# Reshaping a minibinder for a GAF domain protein

The target is a GAF domain-containing protein from the bacterial family Paenibacillaceae, and the sequence used here may be just one domain of it. The binding site spans helices and loops, mixing hydrophobic side chains with positively charged arginines.

Target sequence: MKPTSGCYQVMIDQLREQMGYDFVSLAFAESAIKDFVLTWKYASGNLNNRYKRIVLQSGKGVAGIVFKTGSPMLVPRVDEVLQPQEMYNFPILLSERLTSLAALPLYLADRVEGVLLAGYRGEQRMSQEDLLQLYEWLQGQFGDFEIKELIP

Starting design, a helical minibinder of 78 residues: EEEEEELEEEFRKAYEEFMKELKELAKKAGLESEFPEMKKQVKNFLENYSFDDPDELKEALKEAKEHVEKLLKRKRNQ

Predicted structure:
């Protein structure tokens, strides 16, 4: 059974609370005139509703990069990994004041159709072990979507 | 049409005001040589948004600037 919009919201609220993230969000790919765009459709722990205004093309921002590569993104600590000018490439990071994040592709059949992002605002690091725990928590949680085996 | 042109002017003014402030901040922080790249990246940042009004643009830019400043402060304190 494909989950409704309420099911996605309940699920990311549970993820945020159980794993202790400051912010969790889901982006979905939608057809546009020439290509796909990704928009953040659900959020938990958001500071305001401005995340809804972010529209990303393939390869742009966190969701666009994960959508294009089909691979997870891990930013263990933003201030250690990114230069100031690079931070502007990631609107959700700046809009939600994230200091670390992990993002995973959500597959429908063999195509990435969505992206899940989890992040912290404090001193917490997002490690490879955290990414694997997130992956394992999500197994079987998204109805028809799959979280494929991580590829190095 | 006249209303659309007035709205576009308001967006342009909000952007220009932010860029003036960003340039002064870069000058004060000794980062003048980095300003051309910063300007480019802020423009790219705004291209990833679909704003309905200039106040939303102003708030998004304010939030982005504040977070970048916070992260730069943490980096120097380490």
């Amino acid at each position: 059974m494909k989950p409704t919009s309420g099911c996605y919201q309940v699920m990311i609220d549970q993820l945020r609370e159980q794993m202790g993230y400051d912010f969790v969000s889901l982006a979905f790919a939608e057809s546009a005139i020439k290509d796909f765009v990704l928009t953040w459709k659900y959020a938990s722990g958001n500071l305001n509703n401005r995340y809804k205004r972010i529209v990303l093309q393939s390869g742009k921002g966190v969701a666009g990069i994960v959508f294009k590569t089909g691979s997870p993104m891990l930013v263990p600590r933003v201030d250690e990994v990114l230069q100031p000018q690079e931070m502007y490439n990631f609107p959700i990071l700046l809009s939600e004041r994230l200091t670390s994040l992990a993002a995973l592709p959500l597959y429908l059949a063999d195509r990435v159709e969505g992206v899940l992002l989890a992040g912290y605002r404090g001193e917490q690091r997002m490690s490879q072990e955290d990414l694997l725990q997130l992956y394992e928590w999500l197994q079987g949680q998204f109805g028809d979507f799959e979280i494929k085996e991580l590829i190095p | 049409e006249e209303e659309e042109e007035e709205l576009e002017e308001e967006f342009r003014k909000a952007y220009e005001e932010f860029m003036k402030e960003l340039k002064e901040l870069a000058k004060k922080a000794g980062l003048e040589s980095e300003f051309p790249e910063m300007k480019k990246q802020v423009k790219n940042f705004l291209e990833n948004y679909s704003f309905d009004d200039p106040d939303e643009l102003k708030e998004a830019l304010k939030e982005a600037k504040e977070h970048v400043e916070k992260l730069l402060k943490r980096k120097r304190n380490q």

Every structure and binding outcome here is computed rather than measured. Each round makes one or more substitutions in the running best binder and is compared with it.

## Round 1: L72→Y

With L72→Y in place, predicted binding falls. L72, in the binder's third helix, rests against target P84. The larger tyrosine may fit poorly there, but the variant cannot be placed reliably on the target. The starting design remains the running best.

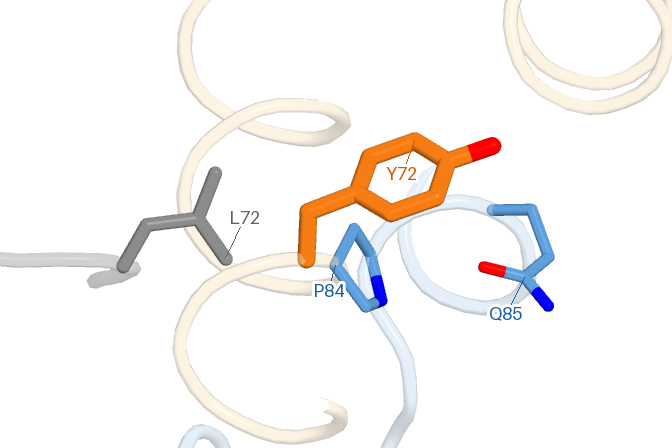
L72→Y overlaid on the earlier pose near target P84 and Q85, with the old side chain gray, the new one orange and target residues blue. Throughout, dashed lines are the polar contacts of just the one model drawn; the text goes by what most predictions agree on, which may be fewer bonds.

## Round 2: F45→M, Y49→F, E56→G, E59→D

For this variant, the interface is predicted to bind worse. Beforehand, F45 in helix 2 contacts target Y88, P91 and L94, while loop residue Y49 meets target R53, I54 and P91. In helix 3, E56 forms a salt bridge with target R53, and E59 grazes target R50. The variant's placement is uncertain, and no single substitution can be blamed. None is kept.

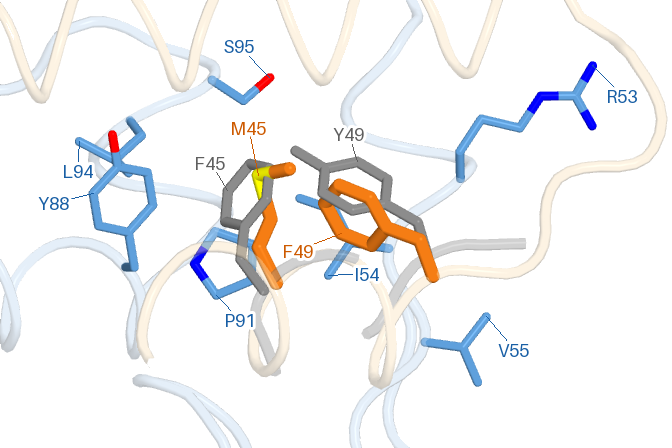
Y49→F and F45→M overlaid on the earlier pose, near target R53, I54, Y88, P91 and L94.

## Round 3: Y49→F

Our model suggests that Y49→F alone enhances recognition of the target. The ring keeps its contacts with target R53, I54 and P91 and adds R50, while binder S50 gains a hydrogen bond to the backbone of target R53. Removing the hydroxyl may let the ring settle more snugly. F49 is carried forward, and round 2's loss probably involves the other substitutions.

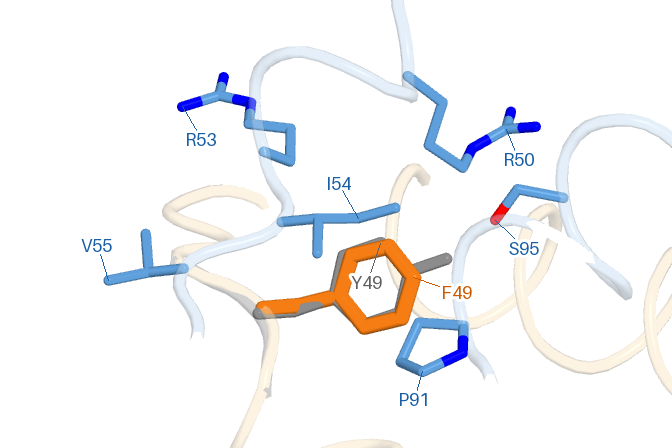
Y49→F among target R50, R53, I54 and P91.

## Round 4: A60→V, R74→W

With A60→V and R74→W in helix 3, predicted binding rises. Valine presses against target R50, which alanine only brushes. R74 pairs with target E123 but lies near the like-charged target R77; tryptophan instead rests on target Q83 and P84.

The binder also shifts, and its E59 forms a salt bridge with target R50. Better packing and less repulsion could both contribute. The pair joins the running best.

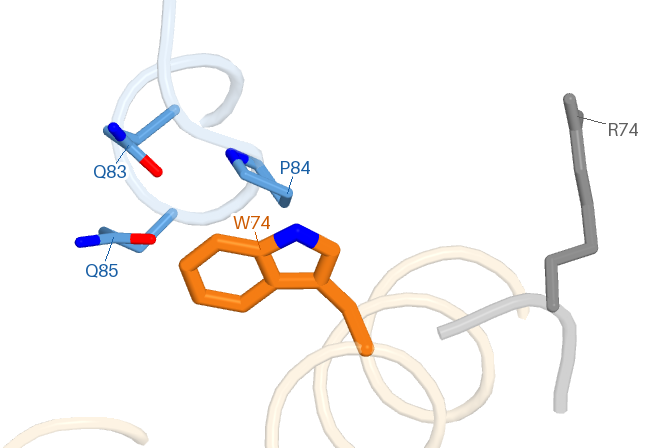
R74→W near target Q83, P84 and Q85, with the old binder overlaid on the new pose.

## Round 5: F45→A, D52→N, E59→M, V60→A

This variant is predicted to bind far worse. It gives up the ring against target Y88, P91 and L94, along with E59's salt bridge and V60's packing at target R50. Binder loop residue D52 has no consistent contact to lose. Stripping away hydrophobic surface is a plausible cause, though the new contacts are uncertain. The running best stands.

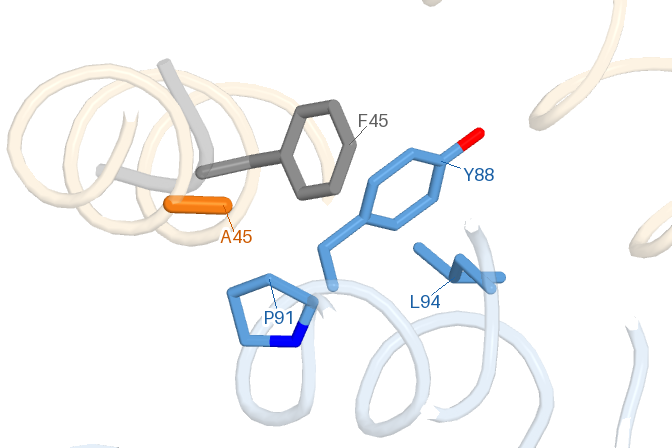
F45→A beside target Y88, P91 and L94.

## Round 6: F49→R, E56→L, E63→A, A64→L

Our model suggests that these substitutions severely hinder recognition. F49→R puts a positive charge near target R53, while E56→L and E63→A remove salt bridges to target R53 and R50. A64→L adds bulk where the binder's backbone hydrogen-bonds to target Y88. Repulsion or crowding could be responsible, but no dependable arrangement emerges. The variant is discarded.

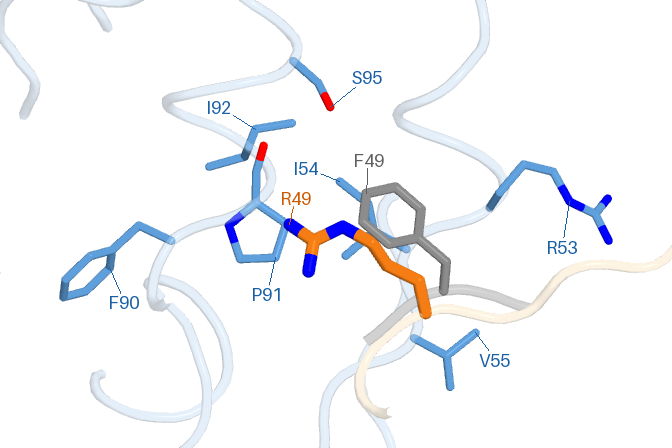
F49→R overlaid on the earlier pose, near target R53, I54 and P91.

## Round 7: N48→F

With N48→F in place, modelled binding rises. This helix 2 position keeps its backbone hydrogen bond with target V55 and its contacts with target L56 and P91, and now reaches target N89 too. The broad ring probably covers this patch more fully than asparagine. F48 is carried forward.

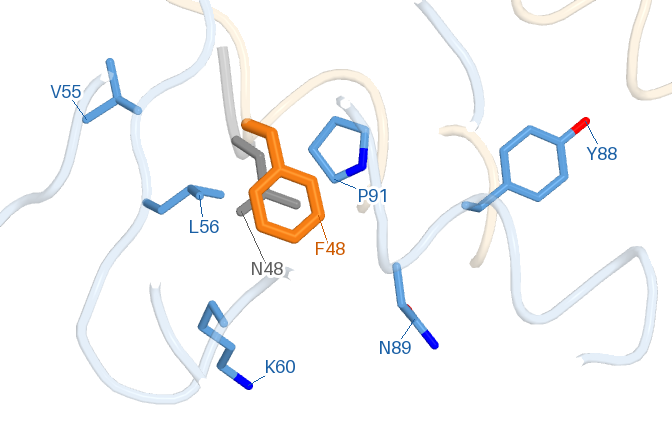
N48→F beside target V55, L56, N89 and P91.

## Round 8: Q41→L, E63→L, H67→Q, W74→Y

For this variant, the interface is predicted to bind better. In helix 2, L41 takes over glutamine's contacts with target Q85 and Y88. L63 loses the salt bridge to target R50 and the hydrogen bond to target S95, yet still lies against both residues.

Further along helix 3, Q67 preserves histidine's hydrogen bond to the backbone of target P84 and its contacts with target M87, Y88 and L94. Y74 stays on target P84 and hydrogen-bonds to target Q83. All four are kept, with their individual contributions unresolved.

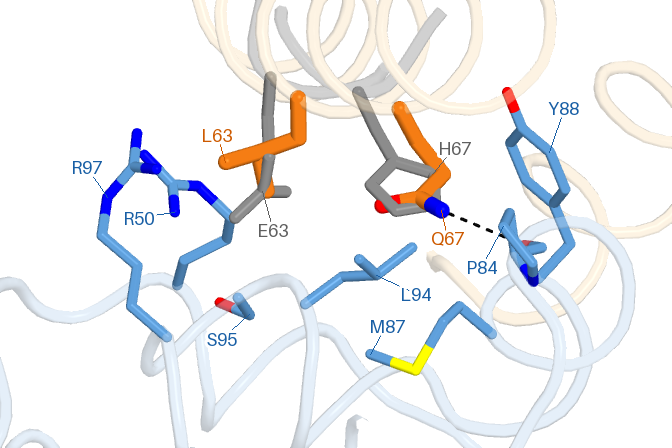
H67→Q and E63→L near target R50, P84, M87, Y88, L94 and S95.

## Round 9: L41→A, E56→P, L63→I, Y74→F

Our model suggests that this set hinders recognition. A41 no longer reaches target Q85, P56 loses the salt bridge to target R53, and F74 cannot hydrogen-bond to target Q83. I63 stays against target R50 but trades target S95 for L94. Several small losses may add up, and proline may also disturb helix 3. None is kept.

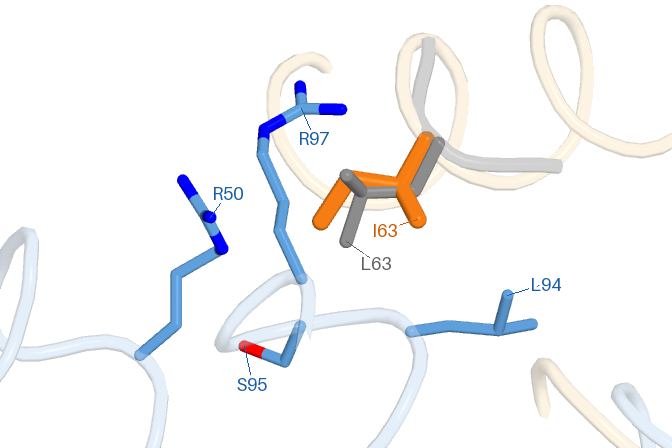
L63→I near target R50, L94 and S95.

## Round 10: F49→T

With F49→T in place, predicted binding falls. Threonine hydrogen-bonds to target R50 and the backbone of target R53, but the ring's packing against these residues and target I54 and P91 disappears. Binder S50, D52 and E56 also lose some contact with target R53. The new polar bonds apparently cannot replace a well-seated ring, so F49 stays.

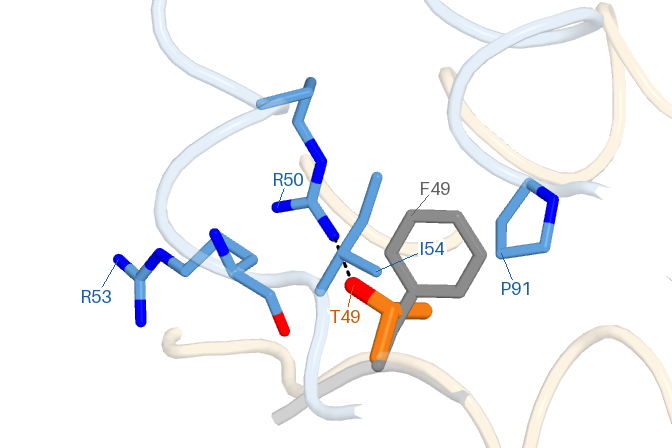
F49→T among target R50, R53, I54 and P91.

## Round 11: V68→M

For the V68→M variant, the interface is expected to bind better. The backbone at this helix 3 position already hydrogen-bonds to target Y88. Methionine keeps that bond and adds packing against the tyrosine, although binder V42 loses its contact there. The longer, flexible side chain likely fits around the ring better. M68 joins the running best.

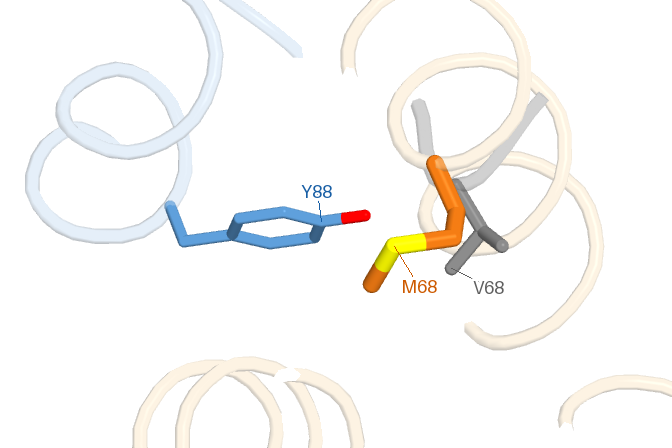
V68→M beside target Y88.

## Round 12: F45→V, V60→N

Our model suggests that F45→V with V60→N greatly hinders recognition. V45 still touches target Y88 but falls short of P91 and L94. N60 replaces valine's packing against target R50 with a hydrogen bond. Lost nonpolar contact is a likely cause, but as in round 5, both positions change together. Neither substitution is kept.

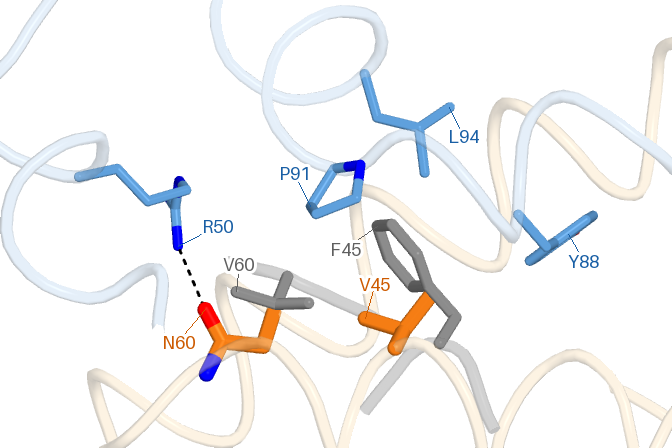
F45→V and V60→N near target R50, Y88, P91 and L94.

## Round 13: L22→I, L71→Y

With L22→I and L71→Y in place, predicted binding stays about level. Position 22, in helix 1, has no lasting target contact with either side chain. In helix 3, L71 touches target P84 and Q85, whereas tyrosine keeps only Q85, at little apparent cost. The running best is unchanged.

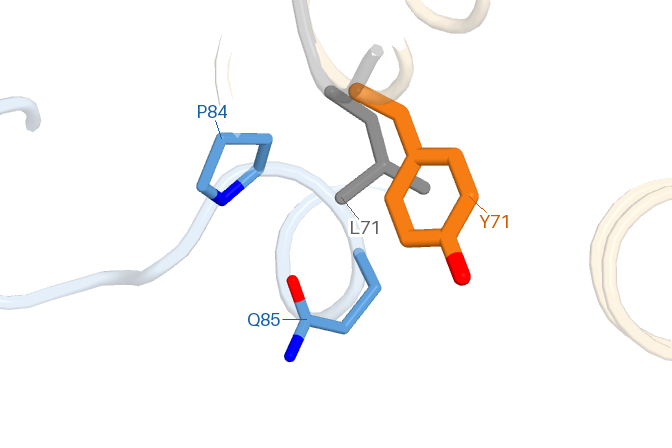
L71→Y beside target P84 and Q85.

## Round 14: F45→L, L71→Y

This variant is predicted to bind much like the running best. L45 reaches target Y88, P91 and L94 as phenylalanine does, while Y71 again keeps target Q85 and loses P84. Neither is carried forward.

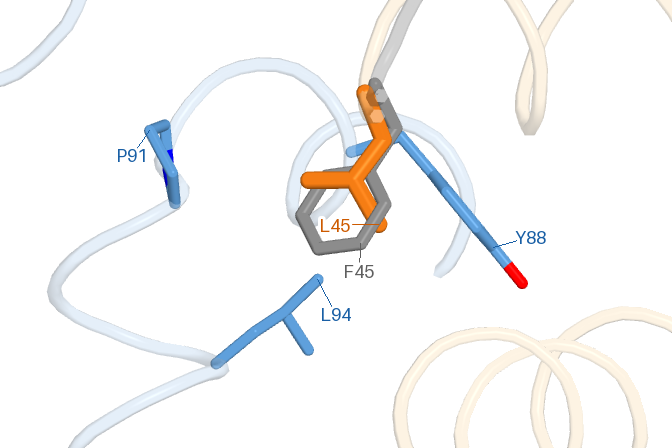
F45→L beside target Y88, P91 and L94.

## Round 15: F45→L

Our model suggests that F45→L alone has little effect on recognition. Contacts with target Y88, P91 and L94 persist, and binder F48 picks up target K60. Considered alongside the losing alanine and valine variants, this suggests that reach matters more than aromaticity. Methionine is long too, but its loss in round 2 comes with other substitutions. F45 stays.

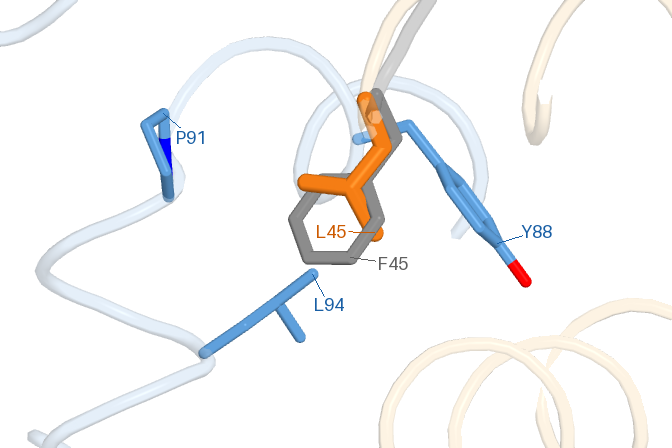
F45→L with target Y88, P91 and L94.

## Round 16: F45→L, F48→L, E56→K, Q67→R

With these substitutions in place, predicted binding falls sharply. F48→L removes the ring against target L56, N89 and P91. E56→K turns the salt-bridge partner of target R53 into a like charge, and Q67→R brings charge to a position touching target M87, Y88 and L94. The variant's placement is unreliable, but since F45→L is tolerated alone, the others are likelier causes. None is kept.

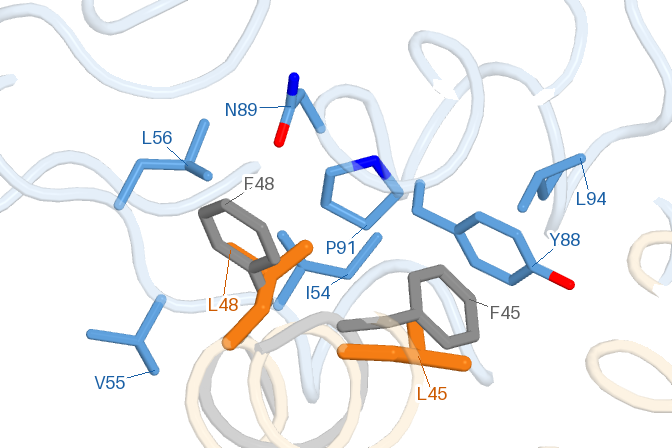
F48→L and F45→L overlaid on the earlier pose, near target L56, Y88, N89, P91 and L94.

## The final design

The overall best comes from round 11 and is predicted to bind far better than the start, with a confidently modelled interface. It carries Q41→L, N48→F, Y49→F, A60→V, E63→L, H67→Q, V68→M and R74→Y.

Final sequence: EEEEEELEEEFRKAYEEFMKELKELAKKAGLESEFPEMKKLVKNFLEFFSFDDPDELKEVLKLAKEQMEKLLKYKRNQ

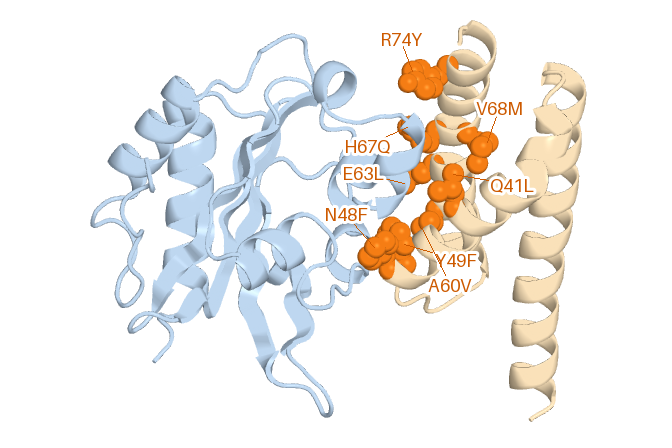
The final complex, with the target pale blue, the binder pale orange and side chains that differ from the start as orange spheres.

## What this target wants

The predictions favor hydrophobic coverage of the surface around target Y88, P91 and L94. Single substitutions give the clearest evidence: phenylalanine at binder positions 48 and 49, methionine at 68, and either phenylalanine or leucine at 45. Binder L41, V60, L63, Q67 and Y74 are also favored, though only as members of groups.

Around that core, the favored design keeps backbone hydrogen bonds from binder positions 48 and 50 to target V55 and R53. Its acidic side chains meet the target's arginines: D52 and E56 pair with R53, E59 with R50, and E66 with R97.

The predictions argue against threonine or tyrosine at binder position 49 and tyrosine at 72. More tentatively, since these changes only appear in combination, they discourage shrinking 45 and 60 or making 60 polar, replacing E56, and placing positive charge at 49, 56 or 67.